The binder covered a largely polar surface on a bacterial RelE/ParE family toxin, from a type II toxin-antitoxin system. On this surface, helical segments rich in arginine, glutamine and acidic residues lay beside the amino-terminal strand, with aliphatic side chains scattered among them.

Target sequence: MEVRIFAQVEKVLRNESREIRQDLQDILEKLEIGLKLGMPHVKSLGSIFAGLCEIRIKDRNGQFRVIYFLKSDEAIYLIHAFRKKTQKLPSKEIQTILKRLKEISI

Starting sequence of the 76-residue helical minibinder: MSDEEYDRLIERKFRALLRELRRLVREYKRTDPGSRRGRRLYKRVRATYYALKDASKLFPNVRKGFAEAVRLMETI

Here is the predicted structure of the unmutated complex.
């Protein structure tokens, strides 16, 4: 399964620790071979949009999130990445996710 | 873990993925690409290639090593 990373996500990840990037790489390798992942590492965001998921990573600085969209069984798009500061997913992050989803041919 | 320790870990993992890609490409070339085995091998080749590509984007220290992965894909 192909993984495609938005440039905005690449930029965020370059400013994160090697620990965060390594944990993300380990998860991506599993997704690329077609493994289904769930809690605690991956949460479905299907209530927001079908095929949307959240990768959940921790380090000593807190909670980090990478949002991906599964397009068919063929491609995964990493569309947003951010540090989670509150219990709820802020509306700003949801707006960013929905905006970037429009850039993908569904 | 120090940045240098993570760099060495990442390099070791990248080299392992590159060895796997070499092995898979070699096996694929000996297999009928239209066969069930050939189609399965090709999917594994692509998955391994994308893992190497992603690592090259996430970790600058292995980016130069991705050139071999590109050359391997050009042979099939």
């Amino acid at each position: 399964m192909e993984v495609r990373i938005f440039a905005q996500v690449e930029k965020v990840l370059r400013n994160e620790s090697r620990e965060i990037r390594q944990d993300l790489q380990d998860i991506l390798e599993k997704l690329e071979i077609g493994l289904k992942l769930g809690m605690p590492h991956v949460k479905s965001l299907g209530s927001i949009f079908a095929g949307l998921c959240e990768i959940r990573i921790k380090d000593r600085n807190g909670q980090f999130r990478v949002i991906y969209f599964l397009k068919s069984d063929e491609a995964i798009y990493l569309i947003h990445a951010f540090r989670k500061k509150t219990q709820k997913l802020p509306s700003k992050e949801i707006q960013t996710i929905l905006k970037r989803l429009k850039e993908i041919s569904i | 873990m120090s940045d240098e320790e993570y760099d060495r870990l990442i390099e070791r993992k990248f080299r392992a993925l590159l060895r796997e890609l070499r092995r898979l490409v070699r096996e694929y070339k000996r297999t009928d690409p239209g066969s069930r085995r050939g189609r399965r091998l090709y999917k594994r080749v692509r998955a391994t290639y994308y893992a190497l590509k992603d690592a090259s984007k996430l970790f600058p220290n292995v980016r130069k090593g991705f050139a071999e992965a590109v050359r391997l894909m050009e042979t099939i």

Every structure and every effect on binding described here was computed, not measured. Each variant was compared with its parent sequence, the best design up to that point. Residues belong to the binder unless marked as the target's.

## Variant 1

Lys13Tyr/Arg46Lys/Asp54Trp/Leu58Phe altered residues that formed salt bridges with target Asp26 (Lys13) and Glu2 (Arg46), or rested against target Val3 (Asp54) and Leu13 and Gln25 (Leu58). Per the model, the set probably impaired recognition severely. No reliable complex emerged, and no single substitution could be blamed.

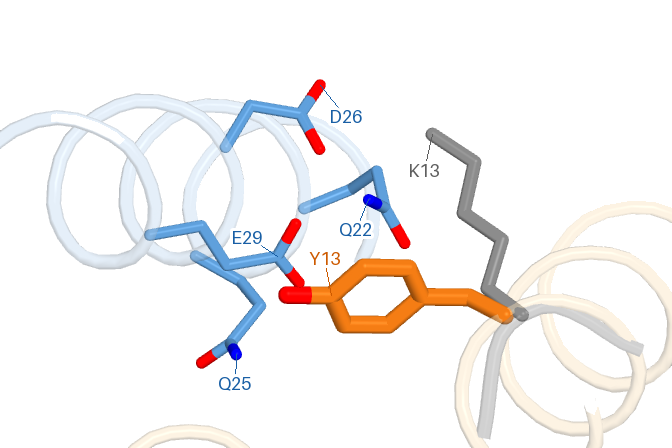
Lys13Tyr overlaid on the parent pose near target Asp26 and Glu29, with the old side chain gray, the new one orange and target residues blue. These views use one predicted model apiece and draw its polar contacts as dashes; the text follows the consensus of the predictions, so the two can differ.

## Variant 2

Tyr6Lys replaced a ring that lay against target Arg18 and Glu19. Predicted binding went down sharply, leaving no credible docking. Lysine plausibly sacrificed aromatic packing while bringing a positive charge toward the arginine.

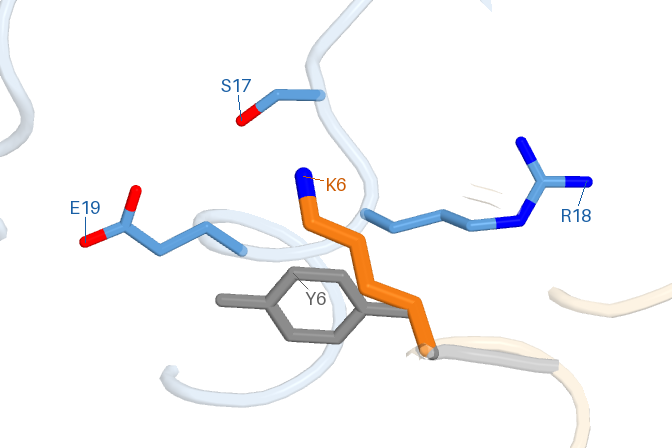
Tyr6Lys overlaid on the parent pose beside target Arg18 and Glu19.

## Variant 3

Ala16Ser changed a first-helix residue with no persistent target contact. The model estimated that it diminished binding, and the binder's placement became uncertain. Contacts did not explain this, although serine's lower helix propensity may have mattered.

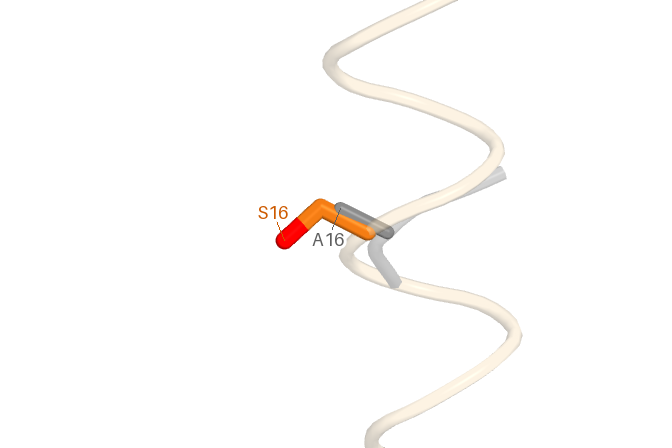
Ala16Ser, with no target residue near enough to draw.

## Variant 4

Leu58Ala shortened a residue that touched target Leu13 and Gln25 and hydrogen-bonded through its backbone to target Arg21. In the prediction, the binder became much less sticky and had no dependable position. Alanine was presumably too small to replace the buried nonpolar surface.

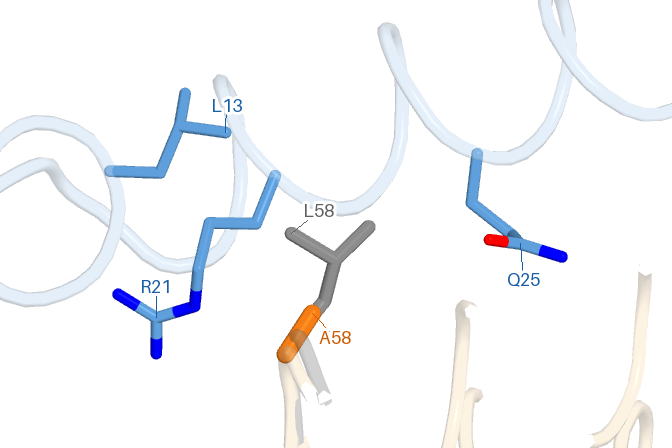
Leu58Ala overlaid on the parent pose near target Leu13, Arg21 and Gln25.

## Variant 5

In Ile10Leu/Arg46Val/Ala51Pro/Lys57Leu, the original Ile10 grazed target Gln22, Arg46 and Lys57 paired with target Glu2 and Glu10, and the Ala51 backbone hydrogen-bonded to target Gln25 and Glu32. The computed takeaway was that binding deteriorated greatly. No convincing complex remained, perhaps because two salt bridges were removed and proline distorted the second helix.

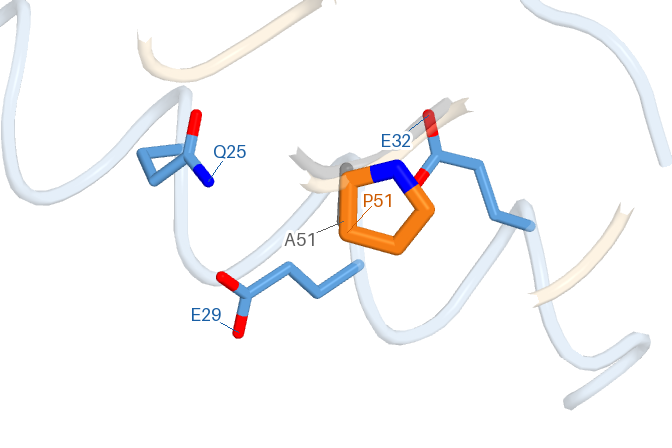
Ala51Pro near target Gln25, Glu29 and Glu32.

## Variant 6

Tyr50Glu/Ala55Gly removed a ring contacting target Met1, Glu2 and Glu32, and trimmed an alanine that brushed target Gln25. The parent sequence was predicted to remain by far the better binder. The variant docked unreliably, possibly because glutamate faced two acids while glycine loosened the helix.

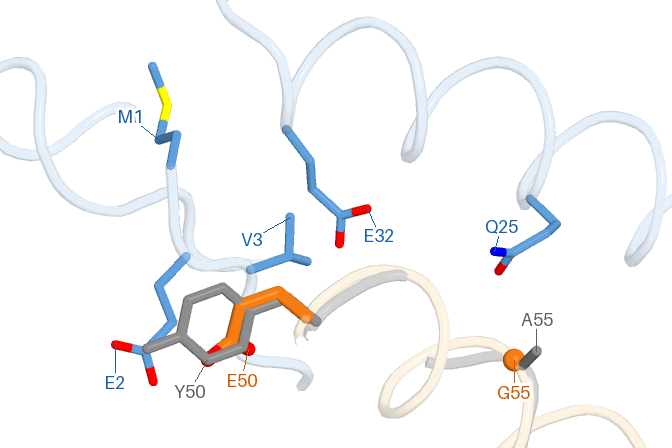
Tyr50Glu/Ala55Gly overlaid on the parent pose near target Met1, Glu2, Gln25 and Glu32.

## Variant 7

Asp3Met replaced an acid that lay against target Arg18 in a salt bridge. According to the model, recognition probably suffered badly, and no clear binding mode survived. The likely cause was that methionine could not pair with the arginine's charge.

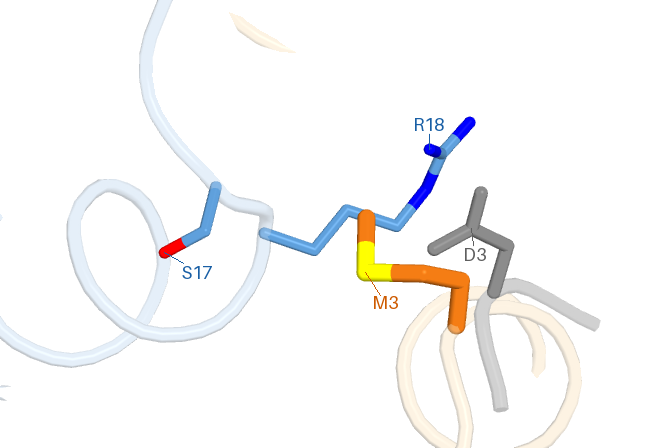
Asp3Met overlaid on the parent pose beside target Ser17 and Arg18.

## Variant 8

Asp54Thr/Lys57Arg changed an aspartate that touched target Val3 near the like charge of target Glu32, and a lysine paired with target Glu10. Predicted binding went up, and this became the parent sequence.

Thr54 met target Leu28 and hydrogen-bonded to target Glu32, while Arg57 kept the salt bridge and reached target Ile5. Elsewhere, Lys53 paired with target Glu2 and Leu58 reached target Leu24. Exchanging repulsion for a hydrogen bond plausibly helped, though neither substitution was tested alone.

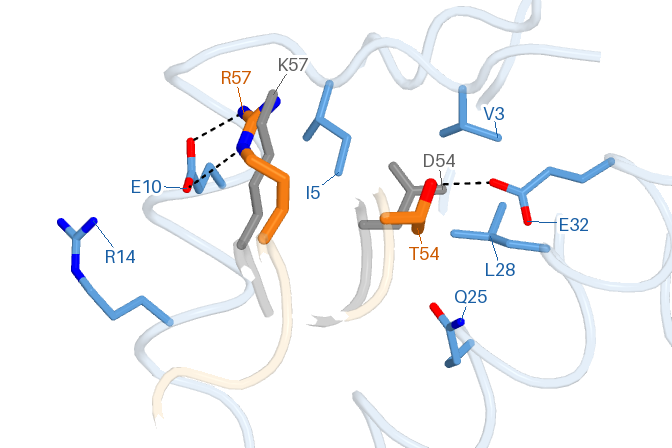
Asp54Thr/Lys57Arg with target Val3, Ile5, Glu10, Leu28 and Glu32.

## Variant 9

Asp7Asn/Leu17Val/Ala55Phe/Arg57Ser removed the charges pairing with target Arg18 (Asp7) and Glu10 (Arg57), and altered faint contacts with target Glu29 (Leu17) and Gln25 (Ala55). The model estimated greatly diminished binding and could not place the variant securely. Lost salt bridges and crowding at position 55 were both possible causes.

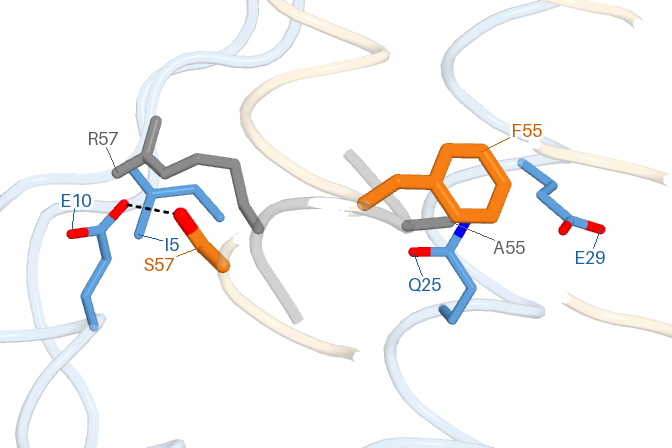
Arg57Ser and Ala55Phe near target Ile5, Glu10, Gln25 and Glu29.

## Variant 10

Of the residues changed in Leu9Lys/Tyr42Arg/Lys53Glu/Gly65Ser, only Lys53 had a lasting contact, a salt bridge with target Glu2. The set rendered the modelled binder stickier and was carried forward.

Lys9 grazed target Gln22, Arg42 and Ser65 made no steady contact, and Glu53 sat near the like charge of target Glu2, none of which explained the gain. Adjustments elsewhere may have contributed, as Lys13, the Ala51 backbone and Thr54 gained contacts with target Glu29, Glu32 and Val3, respectively.

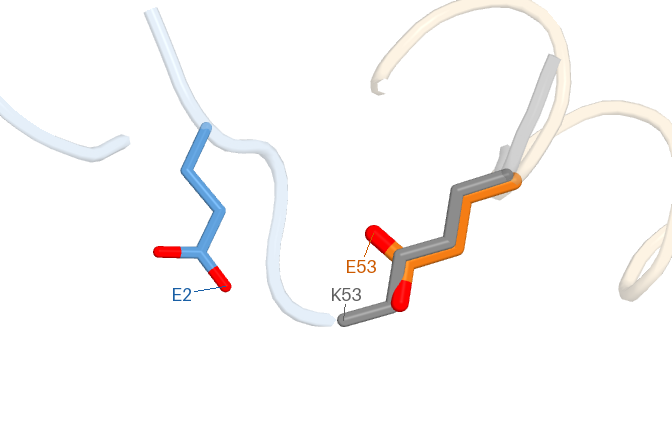
Lys53Glu beside target Glu2.

## Variant 11

Tyr6Asn/Ala47Lys/Ala55Leu/Phe59Tyr altered the rings covering target Arg18, Glu19 and Gln22 (Tyr6) and target Arg21, Gln22 and Gln25 (Phe59). Ala47 had touched target Ile33, and the Ala55 backbone had hydrogen-bonded to target Gln25. The upshot was a steep deterioration in predicted binding. No trustworthy complex resulted, and the loss of the Tyr6 ring was one of several possible reasons.

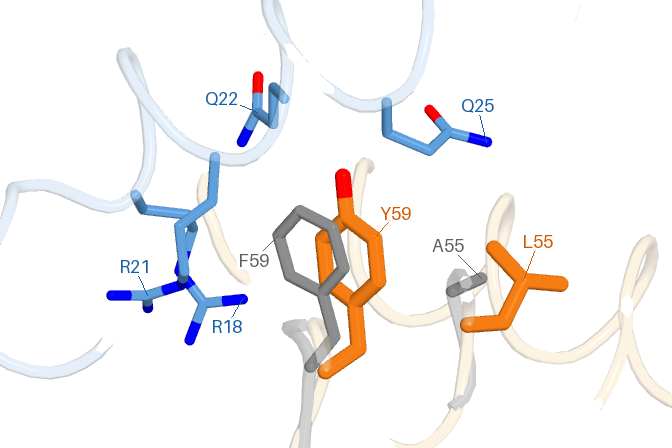
Phe59Tyr and Ala55Leu near target Arg21, Gln22 and Gln25.

## Variant 12

Ala47Phe/Phe59Tyr enlarged the alanine beside target Ile33 and added a hydroxyl to the ring on target Arg21, Gln22 and Gln25. The calculation left the parent sequence much the better binder, and the variant's position was unresolved. Either site may have lacked room for the addition.

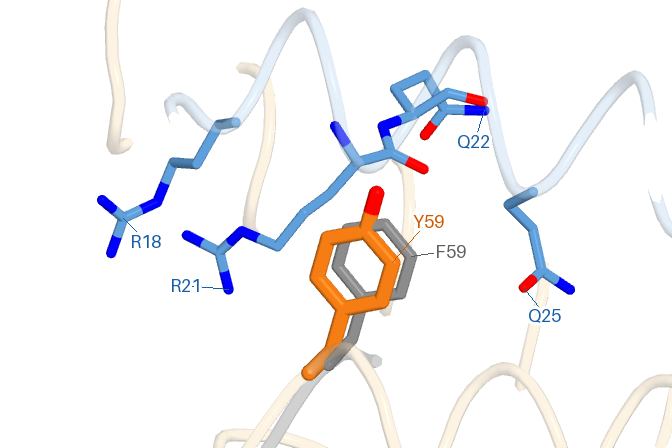
Phe59Tyr near target Arg18, Arg21, Gln22 and Gln25.

## Variant 13

Phe59Ala removed the same ring, which extended from a loop onto target Arg21, Gln22 and Gln25. Per the model, this probably impaired recognition heavily, with no well-defined complex. A methyl group presumably could not cover the aliphatic stems of these long polar side chains.

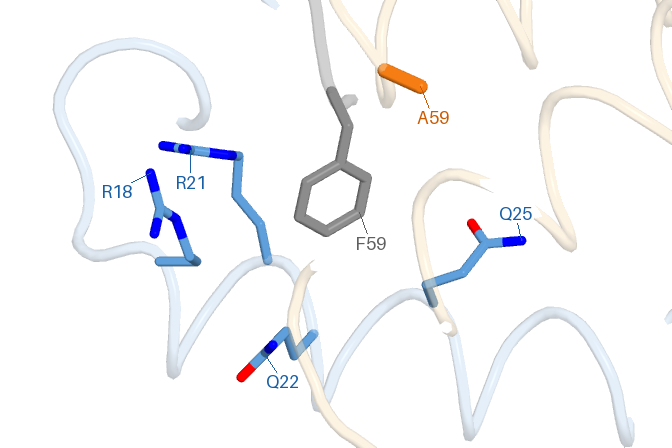
Phe59Ala near target Arg21, Gln22 and Gln25.

## Variant 14

Ala51Ile enlarged a second-helix residue whose backbone hydrogen-bonded to target Gln25 and Glu32. Computed binding rose, and the substitution joined the parent sequence.

Ile51 lay against target Glu29 and Glu32, probably filling space along their methylene groups. Thr54 shifted from target Val3 to target Leu28, while Ala47 and Tyr50 lost their packing against target Ile33 and Glu32, respectively.

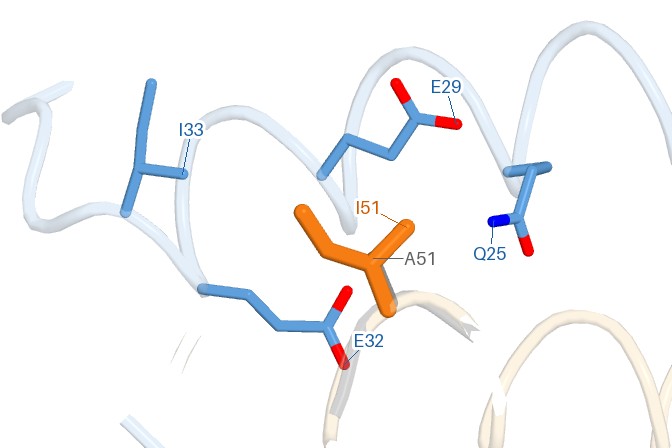
Ala51Ile among target Gln25, Glu29, Glu32 and Ile33.

## Variant 15

Ile51Leu/Leu58Lys changed the isoleucine on target Glu29 and Glu32 and the leucine on target Leu24 and Gln25. The model estimated a large loss of binding and found no reliable arrangement. Burying a charge beside target Leu24 was a likely cost, though the altered branching at position 51 could have contributed.

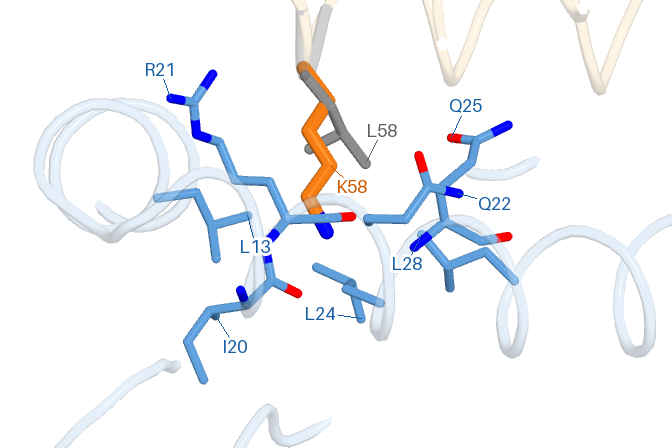
Leu58Lys overlaid on the parent pose near target Arg21, Leu24 and Gln25.

## Variant 16

Tyr49Phe removed a hydroxyl from a second-helix residue without sustained target contact. The binder was predicted to be about as sticky as before, and the parent sequence was retained. Phe49 also stayed off the interface, which probably explained the tolerance.

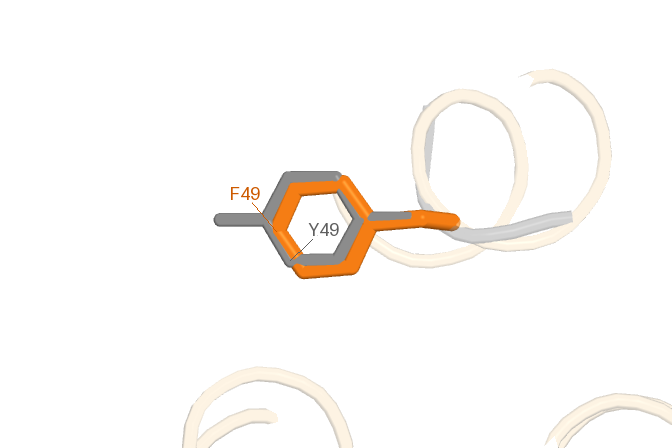
Tyr49Phe, with no target residue near enough to draw.

## Variant 17

Asp7Glu lengthened an acid that rested on target Arg18 in a salt bridge. The model's verdict was that binding deteriorated greatly. Glu7 kept both the packing and the bridge, so contacts did not account for the loss. The longer side chain may have fitted less comfortably.

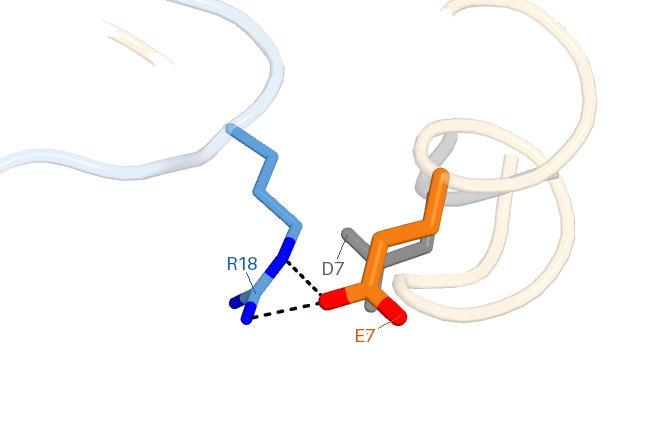
Asp7Glu beside target Arg18.

## Variant 18

Tyr6Leu/Ile10Val/Arg57Val/Leu58Met affected contacts with target Arg18, Glu19 and Gln22 (Tyr6), Gln22 marginally (Ile10), Ile5 and Glu10 (Arg57), and Arg21, Leu24 and Gln25 (Leu58). The parent sequence was expected to bind far better.

Leu6 and Val10 no longer reached target Gln22, and Met58 lay against target Arg21 and Leu24. Val57 touched target Glu10 but lacked the salt bridge and the hydrogen bond to the target Ile5 backbone. These losses apparently outweighed new contacts from Ile51 and Thr54 to target Gln25.

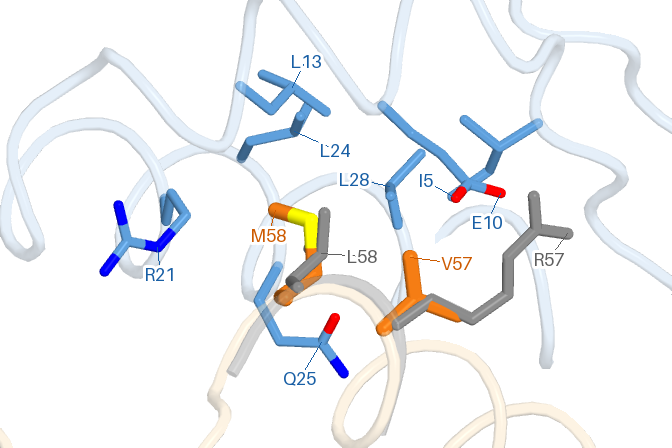
Leu58Met and Arg57Val near target Ile5, Glu10, Arg21 and Leu24.

## Variant 19

Ala47Val enlarged a residue that only skimmed target Glu32. Per the model, it probably enhanced recognition, and it was kept. Val47 settled against target Ile33, suggesting that a modest increase in size restored the nonpolar contact lost with Ala51Ile.

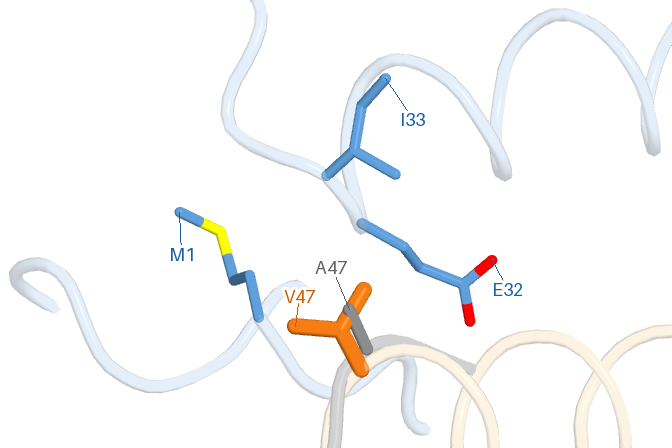
Ala47Val near target Met1, Glu32 and Ile33.

## The resulting design

Variant 19 was the best overall and was predicted to bind far better than the starting design. It carried Leu9Lys/Tyr42Arg/Ala47Val/Ala51Ile/Lys53Glu/Asp54Thr/Lys57Arg/Gly65Ser.

Final sequence: MSDEEYDRKIERKFRALLRELRRLVREYKRTDPGSRRGRRLRKRVRVTYYILETASRLFPNVRKSFAEAVRLMETI

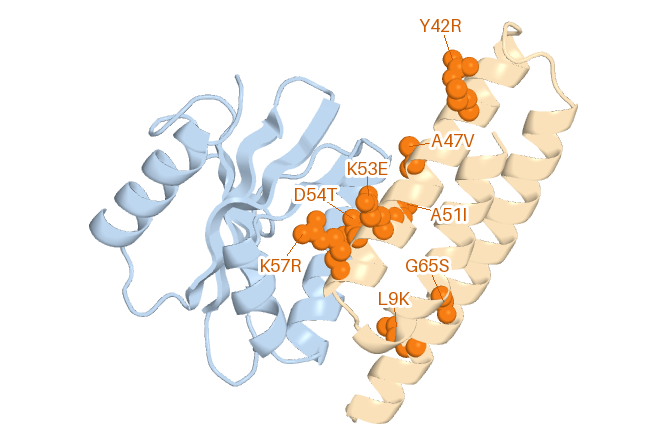
The final complex, with the target pale blue, the binder pale orange and side chains differing from the start as orange spheres.

On the first helix, the predictions favored aspartates at positions 3 and 7 for target Arg18, with tyrosine at 6 lying across target Arg18, Glu19 and Gln22. Lys13 complemented target Asp26 and Glu29.

On the second helix, they favored branched nonpolar residues at 47 and 51, facing target Ile33 and target Glu29 and Glu32, while Tyr50 covered target Met1 and Glu2. A neutral hydrogen-bonding residue at 54 and arginine at 57 together suited target Glu32 and Glu10. Leucine at 58 and phenylalanine at 59 covered the target helix from Arg21 to Gln25.

The predictions argued against shrinking 58 or 59 to alanine, putting lysine at 6, removing the charge at 3 or lengthening the acid at 7. Proline at 51, glutamate at 50 and bulky residues at 47 or 55 also looked unfavorable, but were seen only alongside other substitutions.